# Side-chain swaps in a minibinder against an integron gene cassette protein

The target is a bacterial integron gene cassette protein.

Target sequence: MEPKNLREGLVCRIVHLDTPASNSLSTAQNTHFRLNGGVMLNPVAAIAVWDRMLALPHGDQMRCHTPRYAICLNFDDGRFYNAAICWDCNNISVSTSGEYSWRTFDAKSEAAQSLLAYIRDLVPDDDTET

Starting minibinder: MKKIEVIVKFDDGETETFKYKTKSDDYFEILRFFKKYAAEQNPDQKYLKLTIRFEDSDEVFEFKLFLR

Predicted starting complex, target first:
């Protein structure tokens, strides 16, 4: 993936929506998520996270999809790449400029757990905020 | 053009309200603006809490923007 012309990269927390709303994210047909927190990464870092996601080892297909995190890339020419990653369900829903796809990964692998830990550090849950 | 209201809460609990018009409800544009604004105000700022409301909607969107 080319970092040239990447306008923005976002790593974020997401929550499922029953119906679309303003600024909702969709990565599969009839699925919608609200973004409720995140960090904007420079283009090199954002693409590195996306490529790290693509390099995860394959896993077994599961029937659920309850992702809590997403990676979103927007380009100057209007292209977009959105991925919702479900460590609970071994799957990733991906939307690329009007096409949807699914990937499986081994959420128990060291690579997947290391990526989860990295994302949680970037966008910590604030339930314990003071 | 739509009017939006964004209430920004800083690390110290202070708030500031922004009301402006935008052609797009593009989340990236809103986040980019506030990331830059926070850096200009206090470069040690860790995050912003954004409460975003569009004039044509009853929905309120809350977003925690980390500044790393």
């Amino acid at each position: 993936m080319e970092p040239k012309n990447l306008r923005e990269g976002l790593v974020c927390r997401i929550v499922h929506l029953d119906t679309p709303a303003s600024n909702s994210l969709s990565t599969a047909q009839n699925t919608h998520f609200r973004l409720n927190g995140g960090v904007m990464l420079n283009p090199v870092a954002a693409i590195a996270v996306w490529d790290r996601m693509l390099a995860l080892p394959h896993g077994d297909q599961m029937r659920c999809h309850t992702p809590r995190y997403a990676i979103c890339l927007n380009f100057d020419d209007g292209r977009f790449y959105n991925a919702a990653i479900c460590w609970d369900c071994n799957n990733i829903s991906v939307s690329t400029s009007g096409e949807y796809s699914w990937r499986t990964f081994d959420a128990k692998s060291e690579a997947a757990q290391s990526l989860l830990a990295y994302i949680r550090d970037l966008v910590p849950d604030d339930d314990t905020e003071t | 053009m739509k009017k939006i209201e964004v209430i920004v809460k800083f690390d110290d609990g202070e708030t500031e309200t922004f009301k402006y018009k935008t052609k797009s409800d593009d989340y990236f544009e809103i986040l980019r603006f506030f990331k830059k604004y926070a850096a200009e105000q206090n470069p040690d700022q860790k995050y912003l809490k954004l409460t975003i409301r569009f004039e044509d909607s009853d929905e309120v969107f809350e977003f925690k923007l980390f500044l790393r």

Every structure and every effect on binding described here is a computed prediction, not a measurement.

## Step 1: F28V + L31I + F54Y + R68K

F28V + L31I + F54Y + R68K is predicted to weaken binding greatly, so the starting design remains the template. In the binder's helix, Phe28 rests on the target's Glu8, Leu10, Cys72 and Asn74, and Leu31 on Leu10 and Met40. Phe54, in strand 3, only grazes the target, while the terminal Arg68 hydrogen-bonds to the backbone of target Asp121. The variant has no reliable placement, and no single swap can be blamed.

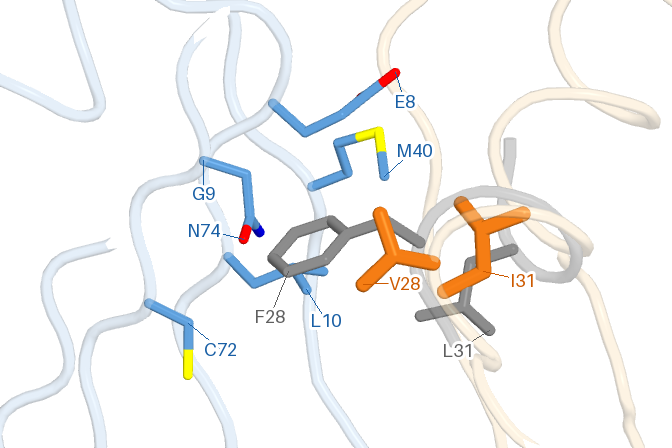
F28V and L31I near target Glu8, Leu10 and Met40, with old side chains gray, new ones orange and target residues blue. The close-ups each come from a single predicted structure, whose polar contacts are dashed; only those that persist from model to model count as bonds in the text.

## Step 2: Y27F + L31Y + K49Y + F54Y

Y27F + L31Y + K49Y + F54Y is strongly disfavored by the calculation and is dropped. The binder shifts: helix residue 27 trades the target's Asn23 for Leu10 and Met40, and residue 31 trades Leu10 for Glu8. Strand positions 49 and 54 contribute little before or after. Binder Glu59 gains a salt bridge to target Arg34, but Lys35 loses its hydrogen bond to the target's Met40 backbone. The bulkier Tyr31 may be displacing the helix.

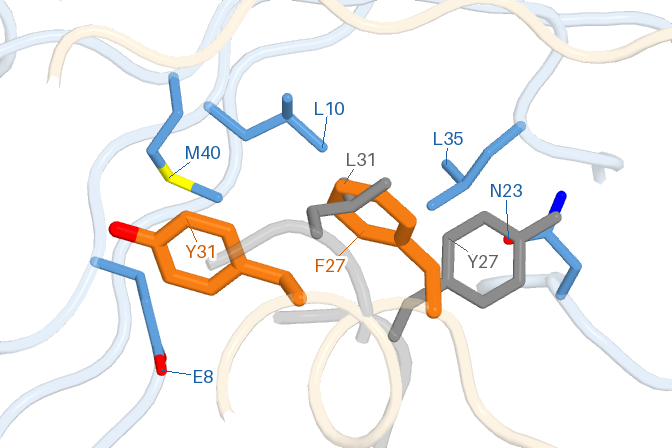
Y27F and L31Y beside target Leu10, Asn23, Leu35 and Met40.

## Step 3: F28I + T51K + E62R + L65V

F28I + T51K + E62R + L65V is predicted to strengthen binding and becomes the template. The binder repositions, with the smaller Ile28 keeping only the target's Glu8 and Leu10. In strand 4, where Glu62 and Leu65 made glancing contact, Arg62 pairs its backbone with target Gly38 and lies against Asp126, and Val65 settles on Met40. Lys51, in strand 3, makes no lasting contact.

Binder Asp25 and Tyr27 gain hydrogen bonds to target Ser22 and Asn23, and Glu59 bridges to Arg34, while Leu31 leaves Leu10. A positive charge at 62 plausibly suits the target's acidic tail, though the swaps share the credit.

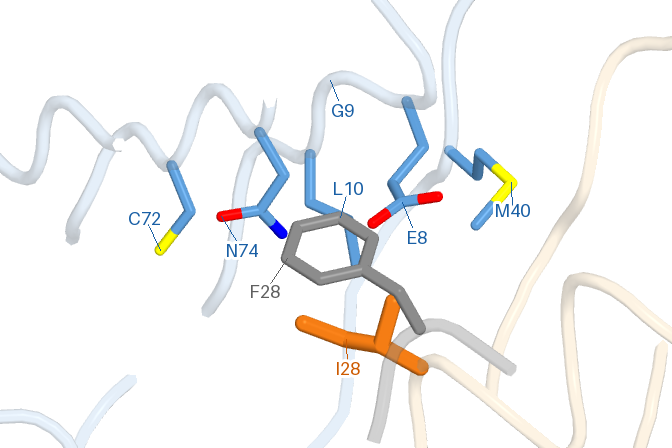
F28I with target Glu8, Leu10, Cys72 and Asn74.

## Step 4: Y27T + K35Q

Y27T + K35Q gives a poorer predicted binder and is not kept. Both sites are in the helix. Thr27 preserves the hydrogen bond to target Asn23 but loses the tyrosine's contact with Leu35, while residue 35 merely brushes target Met40 either way. The missing ring is the likelier cause.

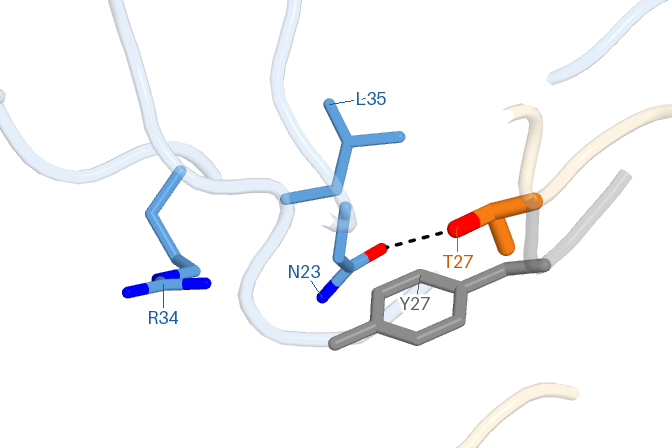
Y27T near target Asn23, Arg34 and Leu35.

## Step 5: E59R + F61Y

E59R + F61Y leaves predicted binding about the same, and the template stands. In the loop before strand 4, Arg59 replaces a salt bridge to target Arg34 with a like charge. On the strand, Tyr61 contacts target Asn36 where Phe61 contacted Arg34. Either the salt bridge matters little or the tyrosine compensates.

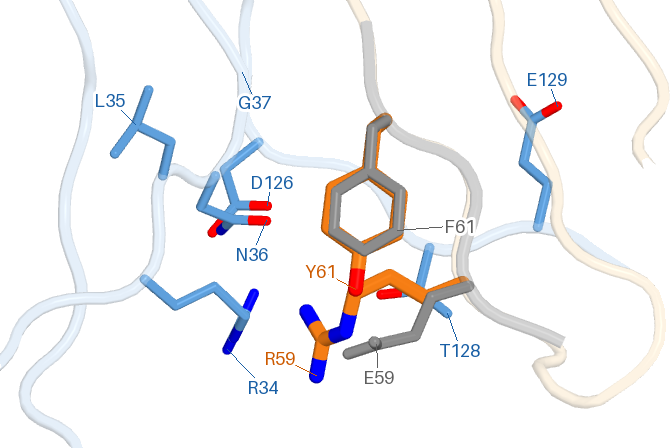
E59R and F61Y near target Arg34 and Asn36.

## Step 6: L31R + F66L

L31R + F66L is computed to be highly unfavorable and is discarded. In the template, Leu31 covers target Met40, and Phe66 in strand 4 lies on Val39 and Leu41 while pairing with the Met40 backbone. No dependable complex emerges for the variant. A charge against methionine is a plausible cause, although Leu66 may contribute.

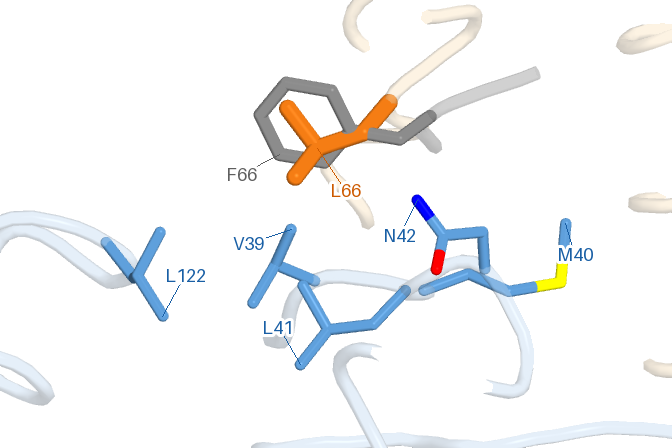
F66L near target Val39, Met40 and Leu41.

## Step 7: K49F + F66M

K49F + F66M is neutral in the calculation and is not adopted. Phe49 gives up the lysine's faint contact with the target's tail. Met66 keeps the backbone bond to target Met40 and touches Leu41 and Ala45 instead of Val39 and Leu41, so a flexible hydrophobic chain apparently can replace the ring. Binder Asp25 and Tyr27 also gain backbone hydrogen bonds to target Asn23.

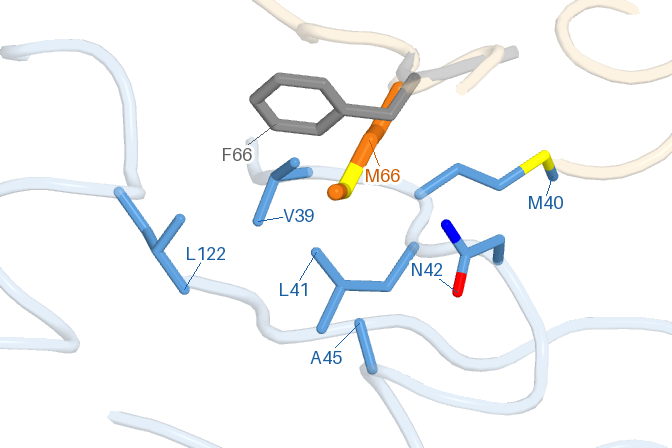
F66M with target Val39, Leu41 and Ala45.

## Step 8: F10Y + F54K

F10Y + F54K brings a predicted gain and becomes the new template. Neither position, in binder strands 1 and 3, touches the target consistently before or after. Binder Asp25 and Tyr27 gain backbone hydrogen bonds to target Asn23, and Tyr27 now leans on Asn23, giving up its earlier hydrogen bond and its contact with Leu35. Similar changes brought no gain in step 7, so the contacts do not explain this result.

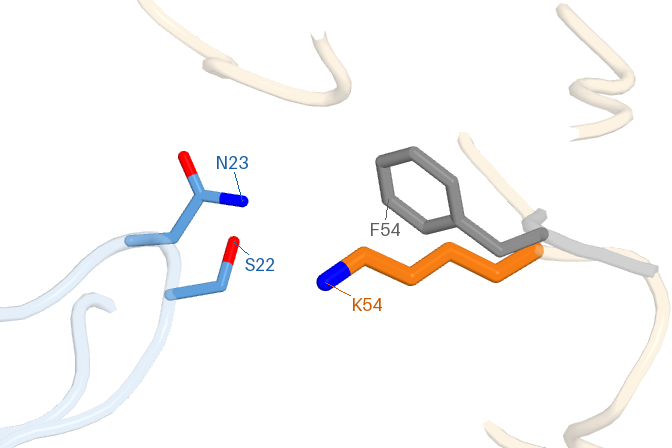
F54K with target Ser22 and Asn23.

## Step 9: F61I + F63S

F61I + F63S produces a large predicted loss, leaving the template unchanged. In strand 4, Phe61 lies on the target's Arg34 and Asn36, and Phe63 covers Gly37 and Gly38. The variant cannot be placed with confidence. Glycines leave the backbone exposed, offering a flat surface that a ring probably covers much better than serine.

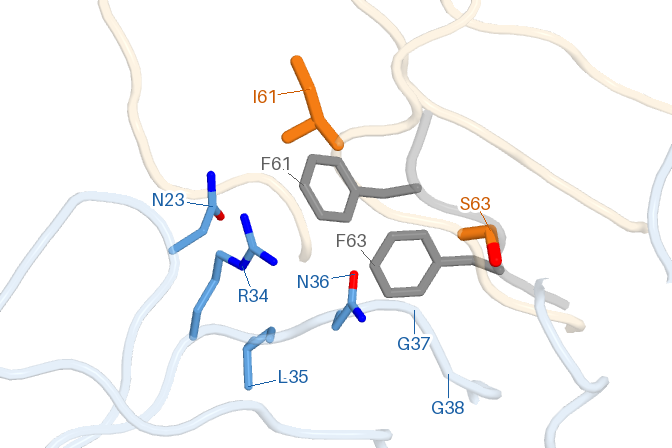
F61I and F63S overlaid on the template's pose, near target Arg34, Asn36, Gly37 and Gly38.

## Step 10: D25S + R32Q + K35G + F63V

D25S + R32Q + K35G + F63V makes a far poorer predicted binder and is set aside. The swaps affect loop residue Asp25, bonded to target Ser22 and Asn23, helix residue Arg32, bridged to target Glu8, and the Phe63 ring. Glycine at 35, a site that hardly meets the target, may also loosen the helix. The variant has no reliable pose to distinguish these possibilities.

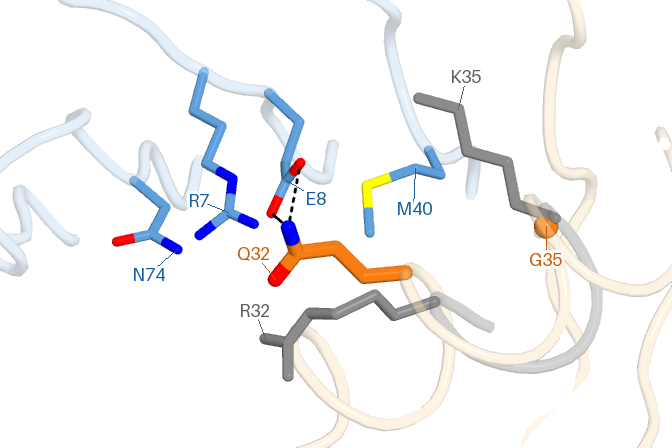
R32Q and K35G near target Arg7, Glu8 and Met40.

## Step 11: R32K + K54H

With R32K + K54H, predicted binding is essentially unchanged, and the template stays. Lys32 keeps the salt bridge to target Glu8 and remains near the like-charged Arg7, though no longer resting on it. Residue 54 still has no lasting contact, while binder Lys51 and Lys64 reach target Thr130 and Pro124. Either positive side chain seems adequate at 32.

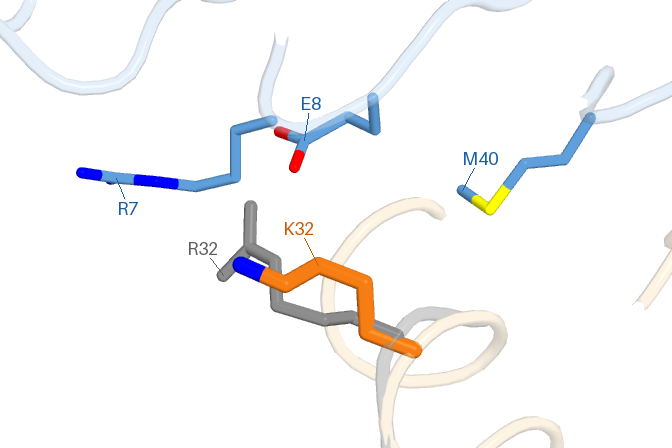
R32K beside target Arg7 and Glu8.

## Step 12: I28R + F63T

The calculation strongly disfavors I28R + F63T, which is not carried forward. Ile28 had rested on target Glu8 and Leu10, and Phe63 on the glycine pair; the variant's position is uncertain. Arginine might complement Glu8, but it brings charge to a leucine contact, and threonine offers the glycines little cover. Either could be responsible.

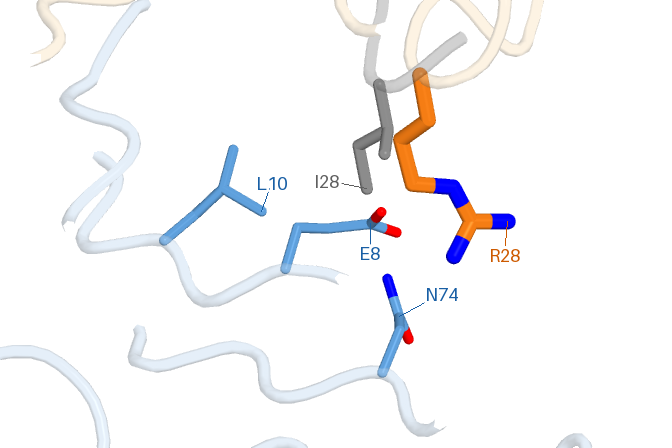
I28R overlaid on the template's pose, near target Glu8, Leu10 and Asn74.

## Step 13: I28V + F66Y

I28V + F66Y is computed to be about neutral, so the template is retained. Val28 still touches target Glu8 and Leu10, and Tyr66 preserves the contacts with Val39, Leu41 and the Met40 backbone. Valine's acceptability here hints that the loss in step 1 came from other swaps, although the template differs.

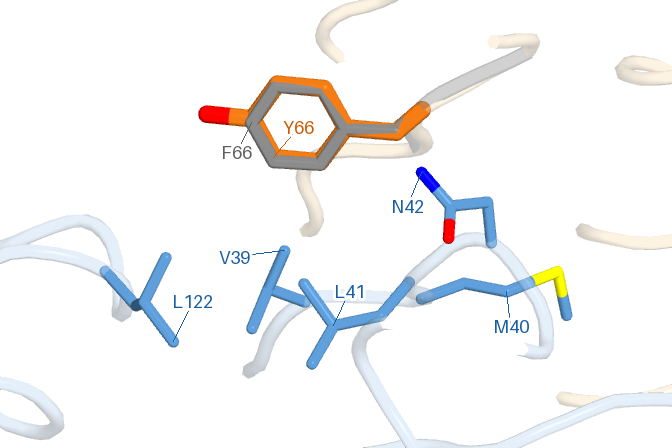
F66Y beside target Val39, Met40 and Leu41.

## Step 14: F63K + V65I

F63K + V65I is predicted to weaken binding sharply and is dropped. These strand 4 positions had covered the target's Gly37, Gly38 and Met40, and the variant finds no convincing pose. Isoleucine adds just one carbon, so the charged replacement for the Phe63 ring is the stronger suspect.

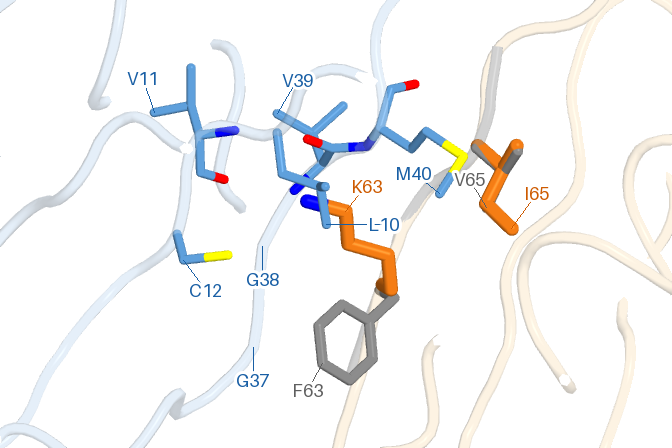
F63K and V65I overlaid on the template's pose, near target Gly37, Gly38 and Met40.

## Step 15: D25E + L31Q

D25E + L31Q is a large predicted loss and is not kept. Glu25 still hydrogen-bonds to target Ser22, but both it and binder Tyr27 lose their backbone bonds to Asn23. Gln31 still touches target Met40, now setting a polar amide against a hydrophobic side chain. The longer acid may disturb the loop, and the amide may be costly to bury.

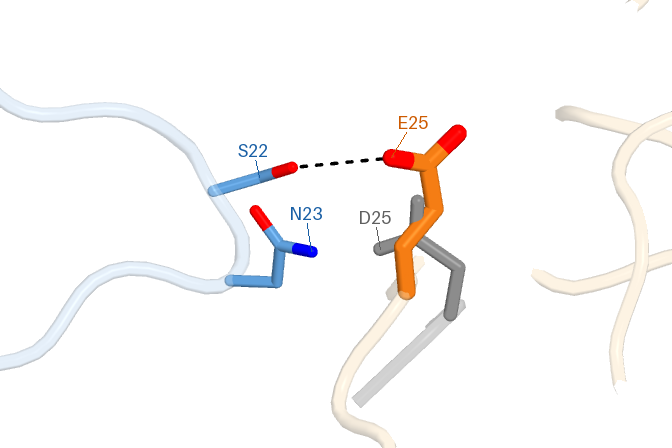
D25E with target Ser22 and Asn23.

## Step 16: L31W + R32Y + R62N + V65I

L31W + R32Y + R62N + V65I is computed to be very unfavorable, and the template holds. The swaps remove the charges that let Arg32 and Arg62 bridge to target Glu8 and Glu129, and enlarge Leu31 and Val65, which both contact target Met40. Lost charge pairing and crowding are both plausible, but the variant has no trustworthy pose.

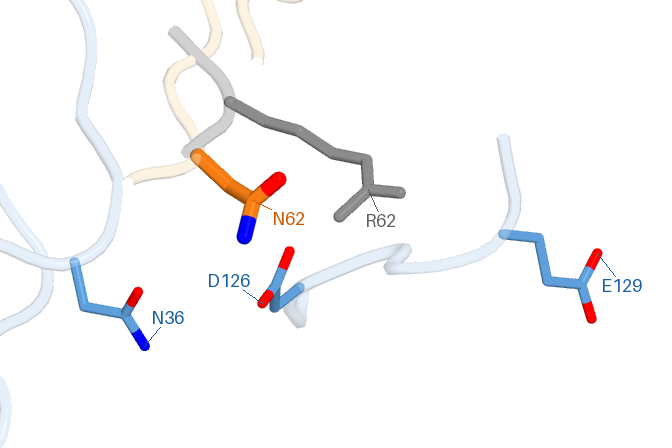
R62N near target Asn36, Asp126 and Glu129.

## Step 17: D25E + L31F + R32T + E59Y

D25E + L31F + R32T + E59Y yields a much poorer predicted binder and is discarded. It lengthens Asp25 beside target Ser22, puts a ring where Leu31 met Met40, and removes the partners of target Glu8 and Arg34. With no reliable placement, the effects cannot be separated.

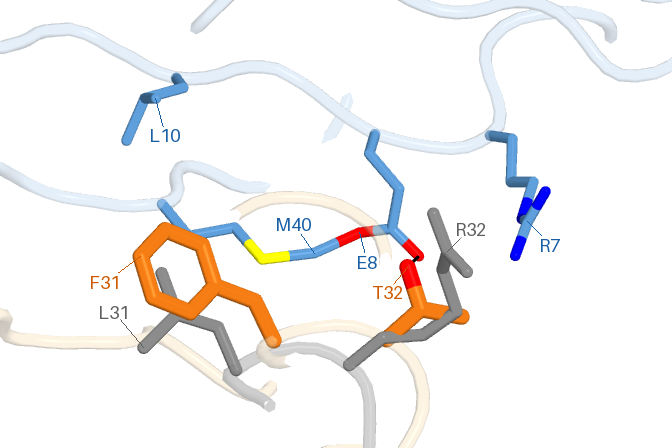
L31F and R32T near target Arg7, Glu8 and Met40.

## The final design

The best design is the template from step 8, carrying F10Y + F28I + T51K + F54K + E62R + L65V. It is a far better predicted binder than the start, with a confidently modelled interface.

Final sequence: MKKIEVIVKYDDGETETFKYKTKSDDYIEILRFFKKYAAEQNPDQKYLKLKIRKEDSDEVFRFKVFLR

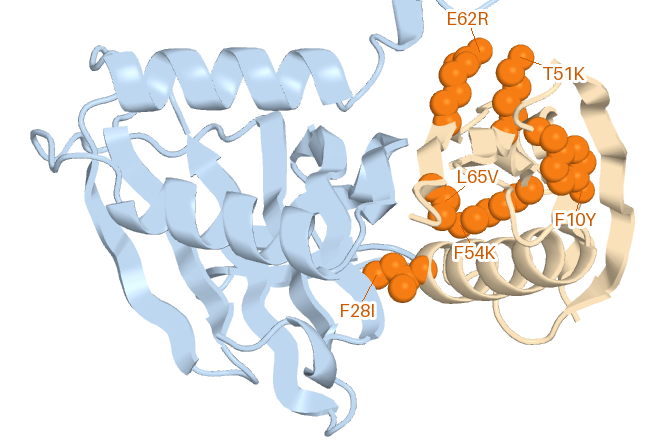
The final complex, with the target pale blue, the binder pale orange and side chains that differ from the start as orange spheres.

## What this target wants

The predictions favor a binder strand whose residues 62, 64 and 66 pair with the target backbone at Gly38 and Met40. Along it, they favor an aromatic residue at 61 near target Asn36, phenylalanine at 63 over the glycines, and valine at 65 on Met40. Position 66 accepts phenylalanine, tyrosine or methionine against target Leu41, and Arg62 complements the acidic tail.

In and just before the helix, the favored residues are Asp25 and Tyr27 at target Ser22 and Asn23, isoleucine or valine at 28 on Leu10, leucine at 31 on Met40, and arginine or lysine at 32 opposite Glu8. The salt bridge from binder Glu59 appears less important.

The calculations argue most against replacing Leu31 or Phe63, or removing the positive charge at 32. Every such variant brings a large predicted loss, though always alongside other swaps, so these assignments remain inferences.